# Side-chain swaps in a minibinder against a Nocardia RelE/ParE family toxin

The target is a type II toxin-antitoxin system RelE/ParE family toxin from Nocardia.

Target sequence: MKYAFEFRPAARRSLRAMPQADAIGLLNALTTLGDDPYAVNPAVKPLTGYAGLYRIRYGNYRAVYRVDDGRLVILVVHAGHRREIYRSL

Starting binder sequence: SKEERRRRNKRRAVEYANTMIKLVEEKDYDKLLDVFIEAIVEEFFTGGSKQFLILLKGGFNAFAYIFKGEDEKALEELKKKKEKVKAA

The predicted pose of the binder on its target:
Amino acid sequence: MKYAFEFRPAARRSLRAMPQADAIGLLNALTTLGDDPYAVNPAVKPLTGYAGLYRIRYGNYRAVYRVDDGRLVILVVHAGHRREIYRSL
Amino acid sequence: SKEERRRRNKRRAVEYANTMIKLVEEKDYDKLLDVFIEAIVEEFFTGGSKQFLILLKGGFNAFAYIFKGEDEKALEELKKKKEKVKAA
Repeated sequence: MKYAFEFRPAARRSLRAMPQADAIGLLNALTTLGDDPYAVNPAVKPLTGYAGLYRIRYGNYRAVYRVDDGRLVILVVHAGHRREIYRSL
Repeated sequence: SKEERRRRNKRRAVEYANTMIKLVEEKDYDKLLDVFIEAIVEEFFTGGSKQFLILLKGGFNAFAYIFKGEDEKALEELKKKKEKVKAA
């Protein structure tokens, strides 16, 4: 896998707080970014209003991430329910 | 060294696999999910070693079986991935 993942503490807390099946599904979706975070992926969109941030969806849940190409890291900055994803940014 | 890091990663991945196998045998799926999420968050963050990637694939596949109620297949999957980790 070309990119490593980093998770901010807030993203970790959110993953542990959401229903476990949804957390597993969202984590699985995130791992599909590891070889090429820029590949066409219908679950991924730029995060409206935040340059350089993307979100990936799984069901009603989203993970927000930034790609650091210099370090080859996908930094997950936030995760949560689709209704709440903008609240903590 | 690189070889020392590989041996540490292998040992840690085998330890996670053993813990997960035990929890499937005990049908303690709440604890199993906690352990797997911890492995993803804490160990995948450190650069995603080959050994941990094998474990992660095993864990995702095992949970797919558990969600279908196919506990014996989940156990078999984790045991298979444990052996693959040892060989990597």

All structures and outcomes here are computed rather than measured, with each effect inferred by comparing the predicted interfaces of two designs.

## D30Q

The swap D30Q, in binder helix 2, is predicted to weaken binding greatly relative to the starting design, which is the first reference. Binder Asp30 makes only marginal contact with target Gln20, yet with glutamine in its place the binder cannot be positioned reliably. The swap removes a negative charge and lengthens the side chain, but so slight a contact does not explain the size of the effect.

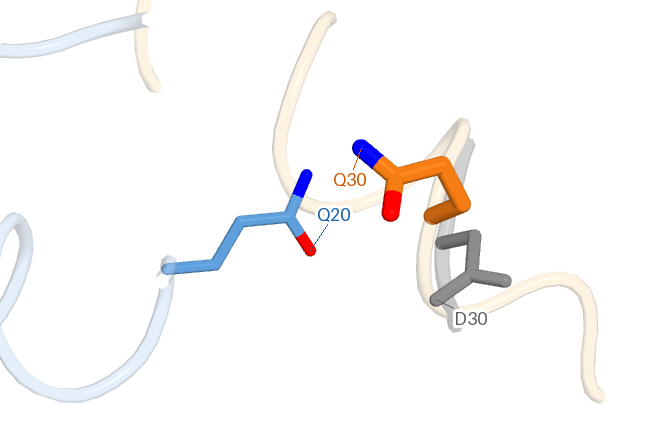
D30Q laid onto the reference pose near target Gln20, with the old side chain in gray, the new one in orange and target residues in blue. The close-ups each come from a single predicted structure, whose polar contacts are dashed; only those that persist from model to model count as bonds in the text.

## I37Y

With I37Y, also in helix 2, predicted affinity decreases sharply. Binder Ile37 grazes target Arg16 and Leu27 in the reference, whereas the variant has no dependable bound arrangement. A long aromatic side chain with a polar tip may not fit where the compact isoleucine sits.

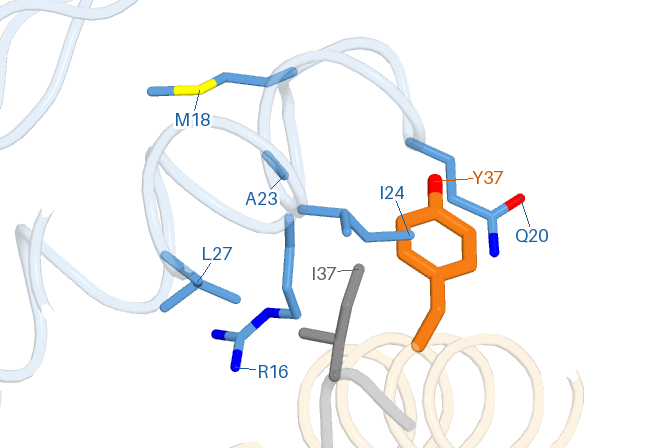
I37Y among target Arg16, Met18, Gln20, Ala23, Ile24 and Leu27.

## L53V

The helix 3 swap L53V leaves predicted affinity essentially unchanged. Binder Leu53 rests against target Met1, and the shorter valine keeps no consistent contact with the target. Elsewhere, binder Phe45 gains packing against target Phe7. Either the Met1 contact matters little or the new one offsets its loss. The swap is not kept.

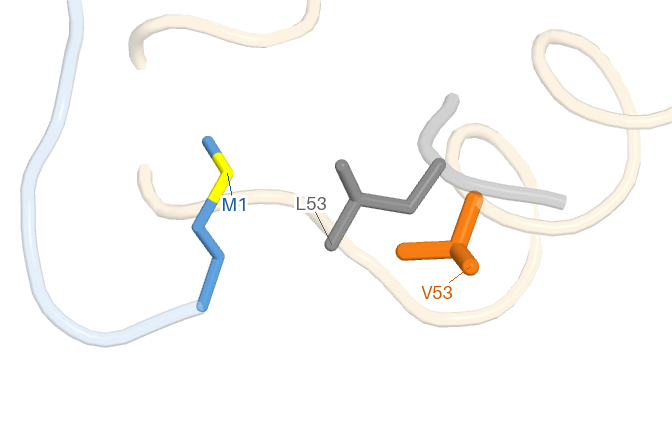
L53V beside target Met1.

## F36Y

Adding a hydroxyl to a helix 2 ring through F36Y is predicted to weaken binding substantially. Binder Phe36 lies against target Ile24, and the tyrosine variant has no well-defined position on the target. A buried hydroxyl generally needs a hydrogen-bond partner, which an isoleucine side chain cannot supply, and this may be the cost here.

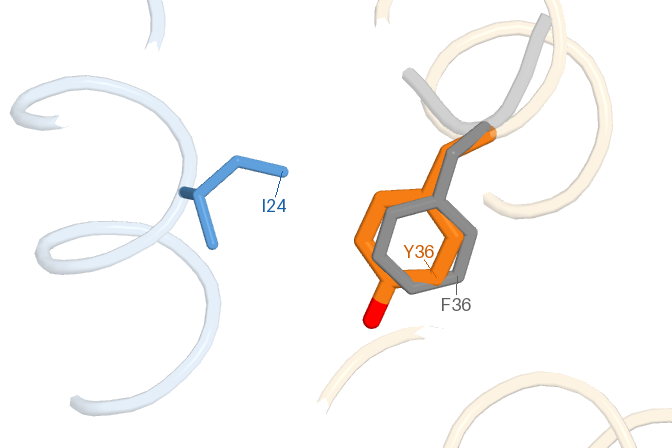
F36Y laid onto the reference pose next to target Ile24.

## I37W

Predicted affinity decreases steeply with I37W. The light contacts of binder Ile37 with target Arg16 and Leu27 give way to a complex too uncertain to interpret. Tryptophan and tyrosine behave alike at this position, which suggests that there is too little room for a large ring.

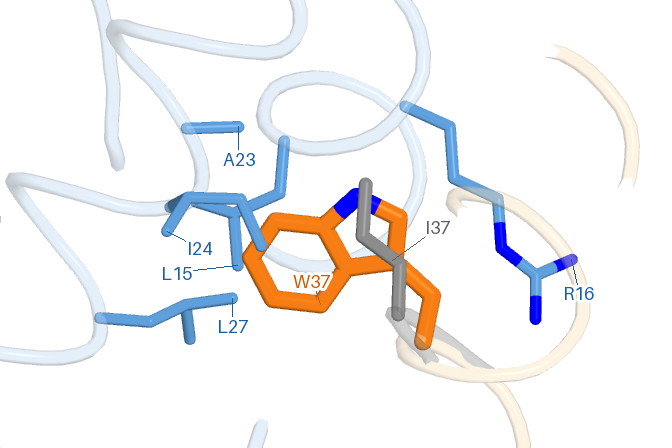
I37W laid onto the reference pose, with target Leu15, Arg16, Ala23, Ile24 and Leu27.

## L33Q

The helix 2 variant L33Q shows a large decrease in predicted affinity. Binder Leu33 sits against target Gln20 and Ile24, while the glutamine variant does not dock convincingly. An amide is probably a poor replacement for a branched hydrocarbon beside the nonpolar Ile24. The starting design remains the reference.

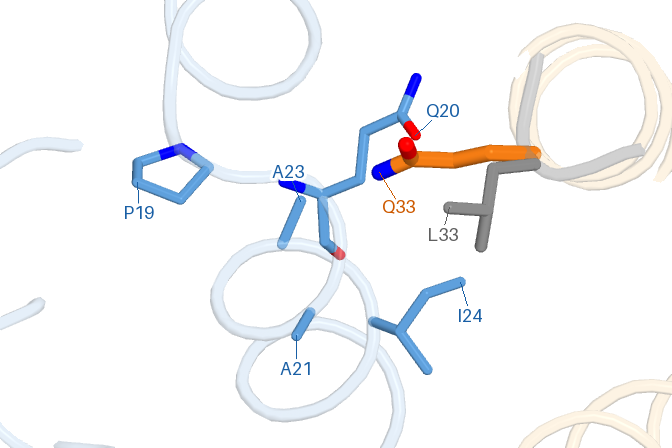
L33Q laid onto the reference pose, with target Pro19, Gln20, Ala21, Ala23 and Ile24.

## E38D

Shortening an acidic side chain in helix 2 through E38D is predicted to strengthen binding. Binder Glu38 only brushes target Arg16, whereas Asp38 forms a salt bridge with target Arg12. Binder Ile37 also gains packing against target Leu15, while binder Phe45 loses its contact with target Glu6. Because the charge is unchanged, the benefit is probably geometric, with the shorter side chain holding its carboxylate where Arg12 can pair with it. This variant becomes the reference.

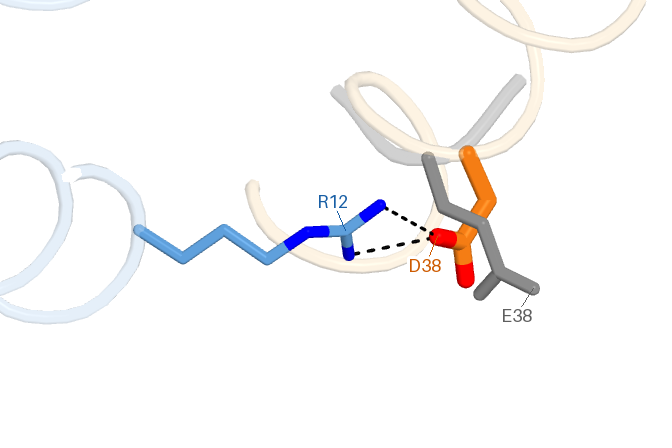
E38D and target Arg12, with the previous binder laid onto the new pose.

## L33W

On the E38D background, L33W is predicted to weaken binding severely. Binder Leu33 contacts target Arg16 and Ile24 in this reference, and no reliable complex emerges with tryptophan. Taken with L33Q, the result suggests that the position needs both nonpolar character and moderate size.

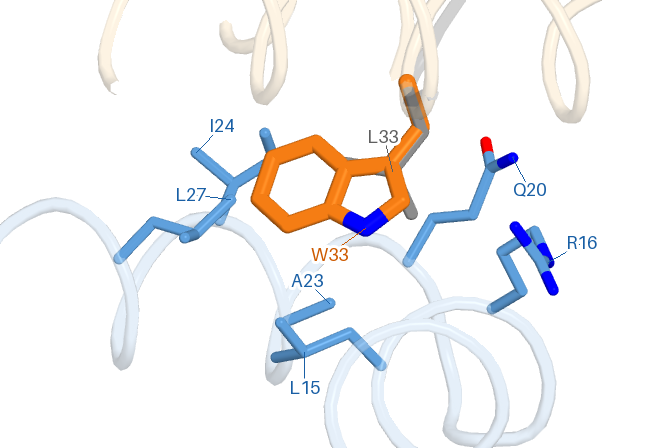
L33W laid onto the reference pose, with target Leu15, Arg16, Gln20, Ala23, Ile24 and Leu27.

## F63D

In helix 3, F63D brings a large decrease in predicted affinity. The ring of binder Phe63 lies against target Ile24, but the placement of the aspartate variant is uncertain. The swap probably both removes hydrophobic packing and puts a charge beside a side chain that cannot compensate for its loss of water.

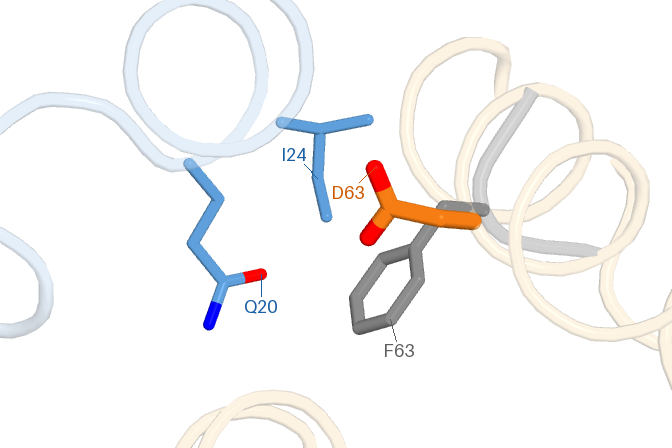
F63D laid onto the reference pose near target Gln20 and Ile24.

## F45D

In helix 2, F45D brings a large increase in predicted affinity. Binder Phe45 and its replacement Asp45 each make only glancing contact with target Ala4, and a hydrogen bond between binder Asp30 and target Gln20 is lost. These contacts do not account for the gain. One possibility is that a small, charged side chain suits a lightly engaged position better than a large hydrophobic ring. The reference now carries E38D and F45D.

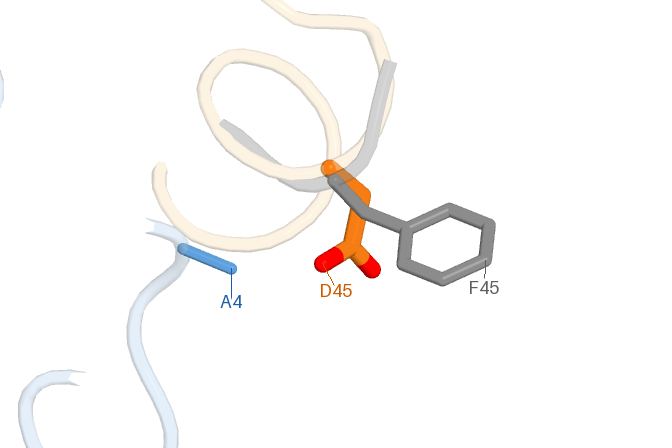
F45D beside target Ala4.

## D30Q on the E38D/F45D background

Repeated on the updated reference, D30Q is again predicted to weaken binding greatly. Binder Asp30 still only skims target Gln20, and the variant again lacks a trustworthy placement. The preference for aspartate thus holds in two backgrounds, although direct contacts do not explain it. Longer-range attraction to the target's arginines may contribute.

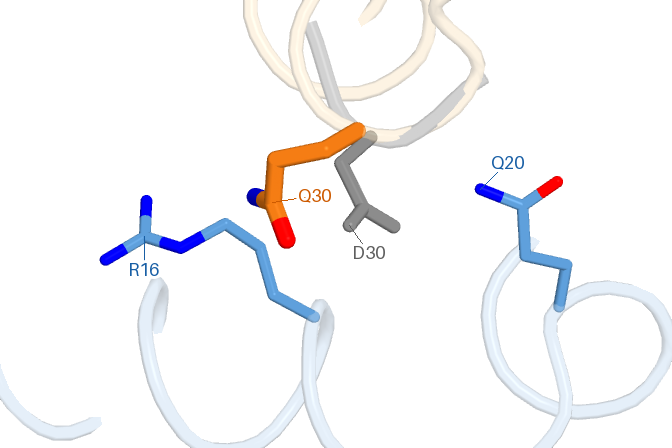
D30Q laid onto the reference pose near target Arg16 and Gln20.

## I37A

Predicted affinity decreases markedly with I37A. In the current reference, binder Ile37 nestles against target Phe7, Arg12 and Leu27, and trimming it to a methyl group leaves the complex poorly defined. Alanine probably underfills a site that tyrosine and tryptophan overfill, so a medium-sized aliphatic side chain appears to be the closest match.

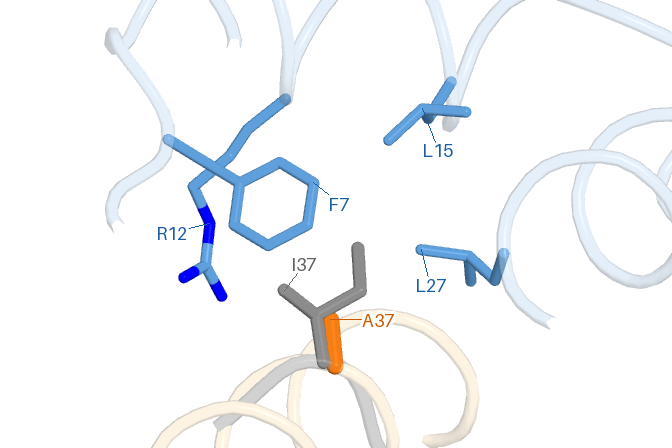
I37A laid onto the reference pose, with target Phe7, Arg12, Leu15 and Leu27.

## D38I

The swap D38I is predicted to weaken binding by a wide margin. Binder Asp38 pairs with target Arg12, a salt bridge that isoleucine cannot form, and the variant has no reliable binding geometry. Of the three residues tried here, only the favored aspartate is seen to make this bridge, which supports it as the source of the benefit from E38D.

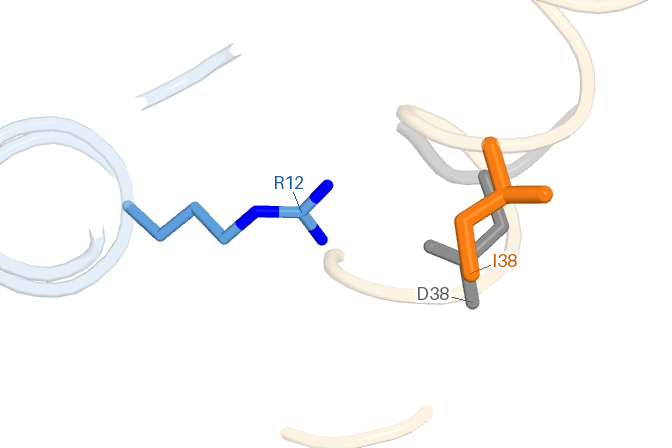
D38I beside target Arg12.

## F60H

With F60H in helix 3, predicted affinity decreases greatly. Binder Phe60 spreads across target Ile24, Leu27 and Asn28, while His60 exchanges that packing for a hydrogen bond to Asn28. Binder Leu33 and Phe36 gain contacts with target Leu15 and Leu27, respectively. Neither these nor the hydrogen bond appear to make up for the loss of a broad nonpolar face.

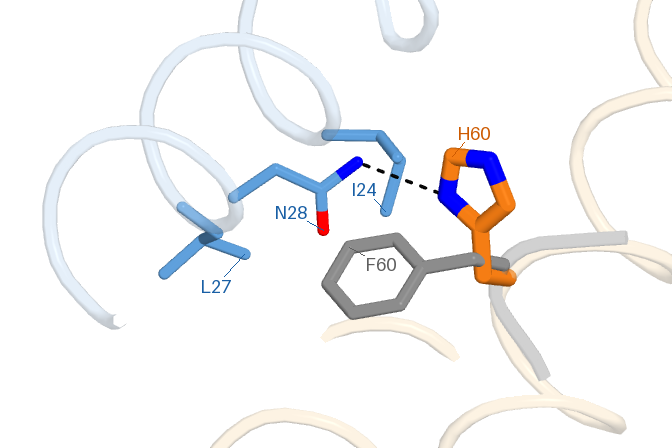
F60H with target Ile24, Leu27 and Asn28.

## F44W

Enlarging a helix 2 ring through F44W is predicted to weaken binding considerably. Binder Phe44 contacts target Met1, Ala4, Phe5, Thr31 and Gly34, but Trp44 only grazes target Tyr3 and Ala4. The indole seems unable to occupy the space that holds the phenyl ring, so the larger side chain ends up with less contact.

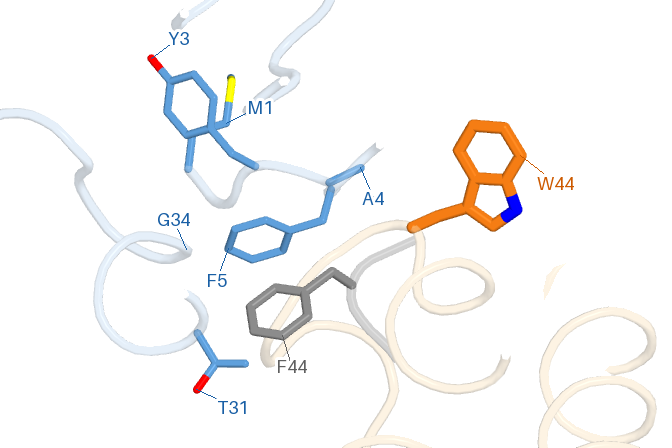
F44W among target Met1, Tyr3, Ala4, Phe5, Thr31 and Gly34.

## F60L

A large decrease in predicted affinity follows F60L. Binder Phe60 covers target Ile24, Leu27 and Asn28, whereas the leucine variant cannot be placed with confidence. Leucine retains hydrophobicity and histidine retains a flat ring, yet neither substitutes for phenylalanine. The site probably favors a side chain that is at once broad, flat and nonpolar.

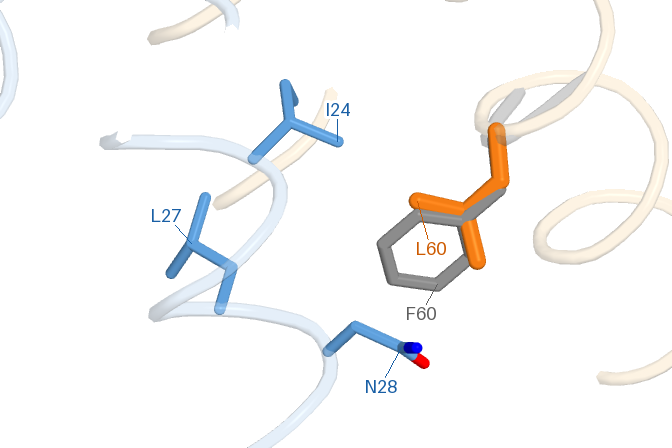
F60L laid onto the reference pose, with target Ile24, Leu27 and Asn28.

## F63L

The swap F63L is predicted to weaken binding substantially. Binder Leu63 still meets target Ile24, as Phe63 does, and binder Leu33 gains contact with target Leu15. However, binder Tyr29 loses its backbone hydrogen bond to target Gln20, and binder Phe36 and Phe67 lose their packing against target Ile24 and Gln20, respectively. The ring at position 63 may therefore help to seat its neighbors as well as making its own contact. The E38D/F45D design remains the reference.

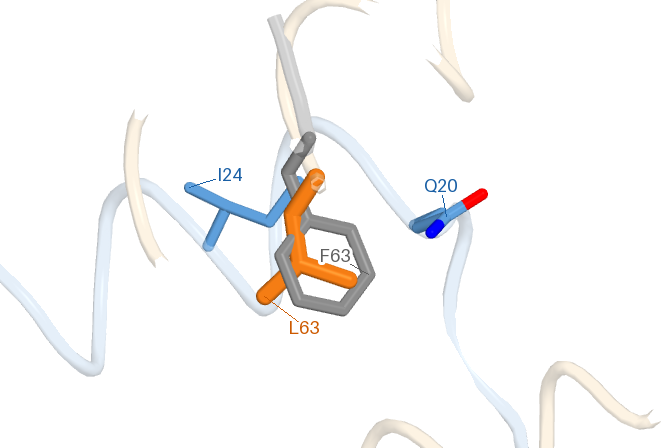
F63L with target Gln20 and Ile24.

## F44G

Removing a side chain altogether through F44G is predicted to strengthen binding substantially. The contacts of binder Phe44 with target Met1, Ala4, Phe5, Thr31 and Gly34 shrink to a light touch between Gly44 and Ala4. In their place, binder Ile40 gains packing against target Phe5, binder Glu43 forms a hydrogen bond to the backbone of target Met1, and binder Phe60 reaches target Thr31.

Other binder residues thus take over several of the ring's partners. Bulk at position 44 plausibly keeps the binder from settling against the target, an inference consistent with glycine ranking above phenylalanine and phenylalanine above tryptophan. A side chain with many contacts is not necessarily a helpful one. The swap is kept.

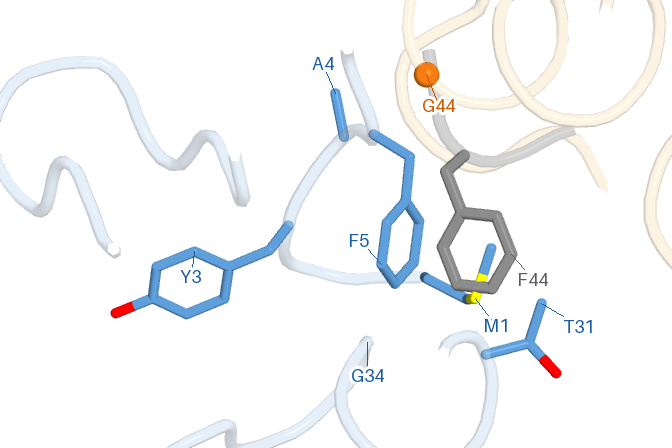
F44G among target Met1, Tyr3, Ala4, Phe5, Thr31 and Gly34.

## E38D, F44G and F45D combined

The best design overall carries E38D, F44G and F45D, all in helix 2. Its predicted affinity is far higher than that of the starting design, and its interface is modelled with confidence.

Final binder sequence: SKEERRRRNKRRAVEYANTMIKLVEEKDYDKLLDVFIDAIVEEGDTGGSKQFLILLKGGFNAFAYIFKGEDEKALEELKKKKEKVKAA

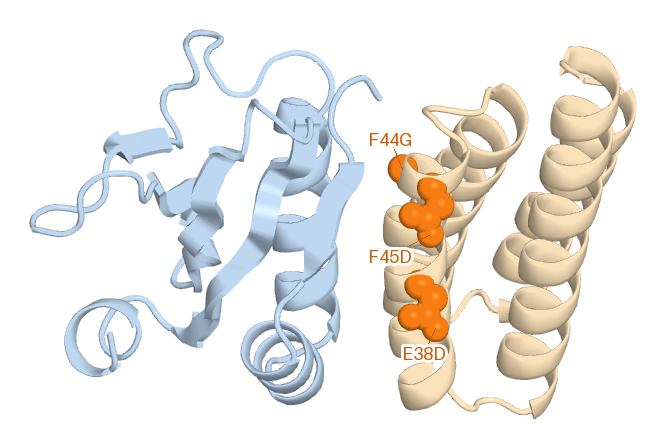
The whole final complex, with the target in pale blue, the binder in pale orange and the swaps E38D, F44G and F45D as orange spheres.

## What the predictions favor against this target

The predictions favor a closely fitted hydrophobic core around target Ile24 and Leu27. Binder Phe36, Phe60, Phe63 and Phe67 gather around Ile24, and phenylalanine outranks every replacement tried at positions 36, 60 and 63. Medium-sized aliphatic side chains are preferred at binder Leu33 and at Ile37, which in the final design contacts target Phe7, Arg12, Leu15 and Leu27. Binder Ile40 and Val41 extend the nonpolar surface to Phe5 and Phe7 in a target strand, although neither is tested by a swap.

Beside the core, the predictions favor short acidic side chains. Binder Asp38 pairs with target Arg12, and the untested binder Asp34 pairs with both Arg12 and Arg16. Aspartate is also preferred over glutamine at binder position 30 and over phenylalanine at 45, for reasons the contacts leave open. Glycine is favored at position 44, apparently because it lets nearby residues engage. Hydrogen bonds from binder Tyr29 to target Gln20 and from binder Glu43 to the target Met1 backbone complete the modelled interface.

The changes to avoid, on these predictions, are polar or charged groups in the core, large rings at binder positions 33, 37 and 44, smaller side chains at 37, 60 and 63, and loss of the aspartates at 30 and 38.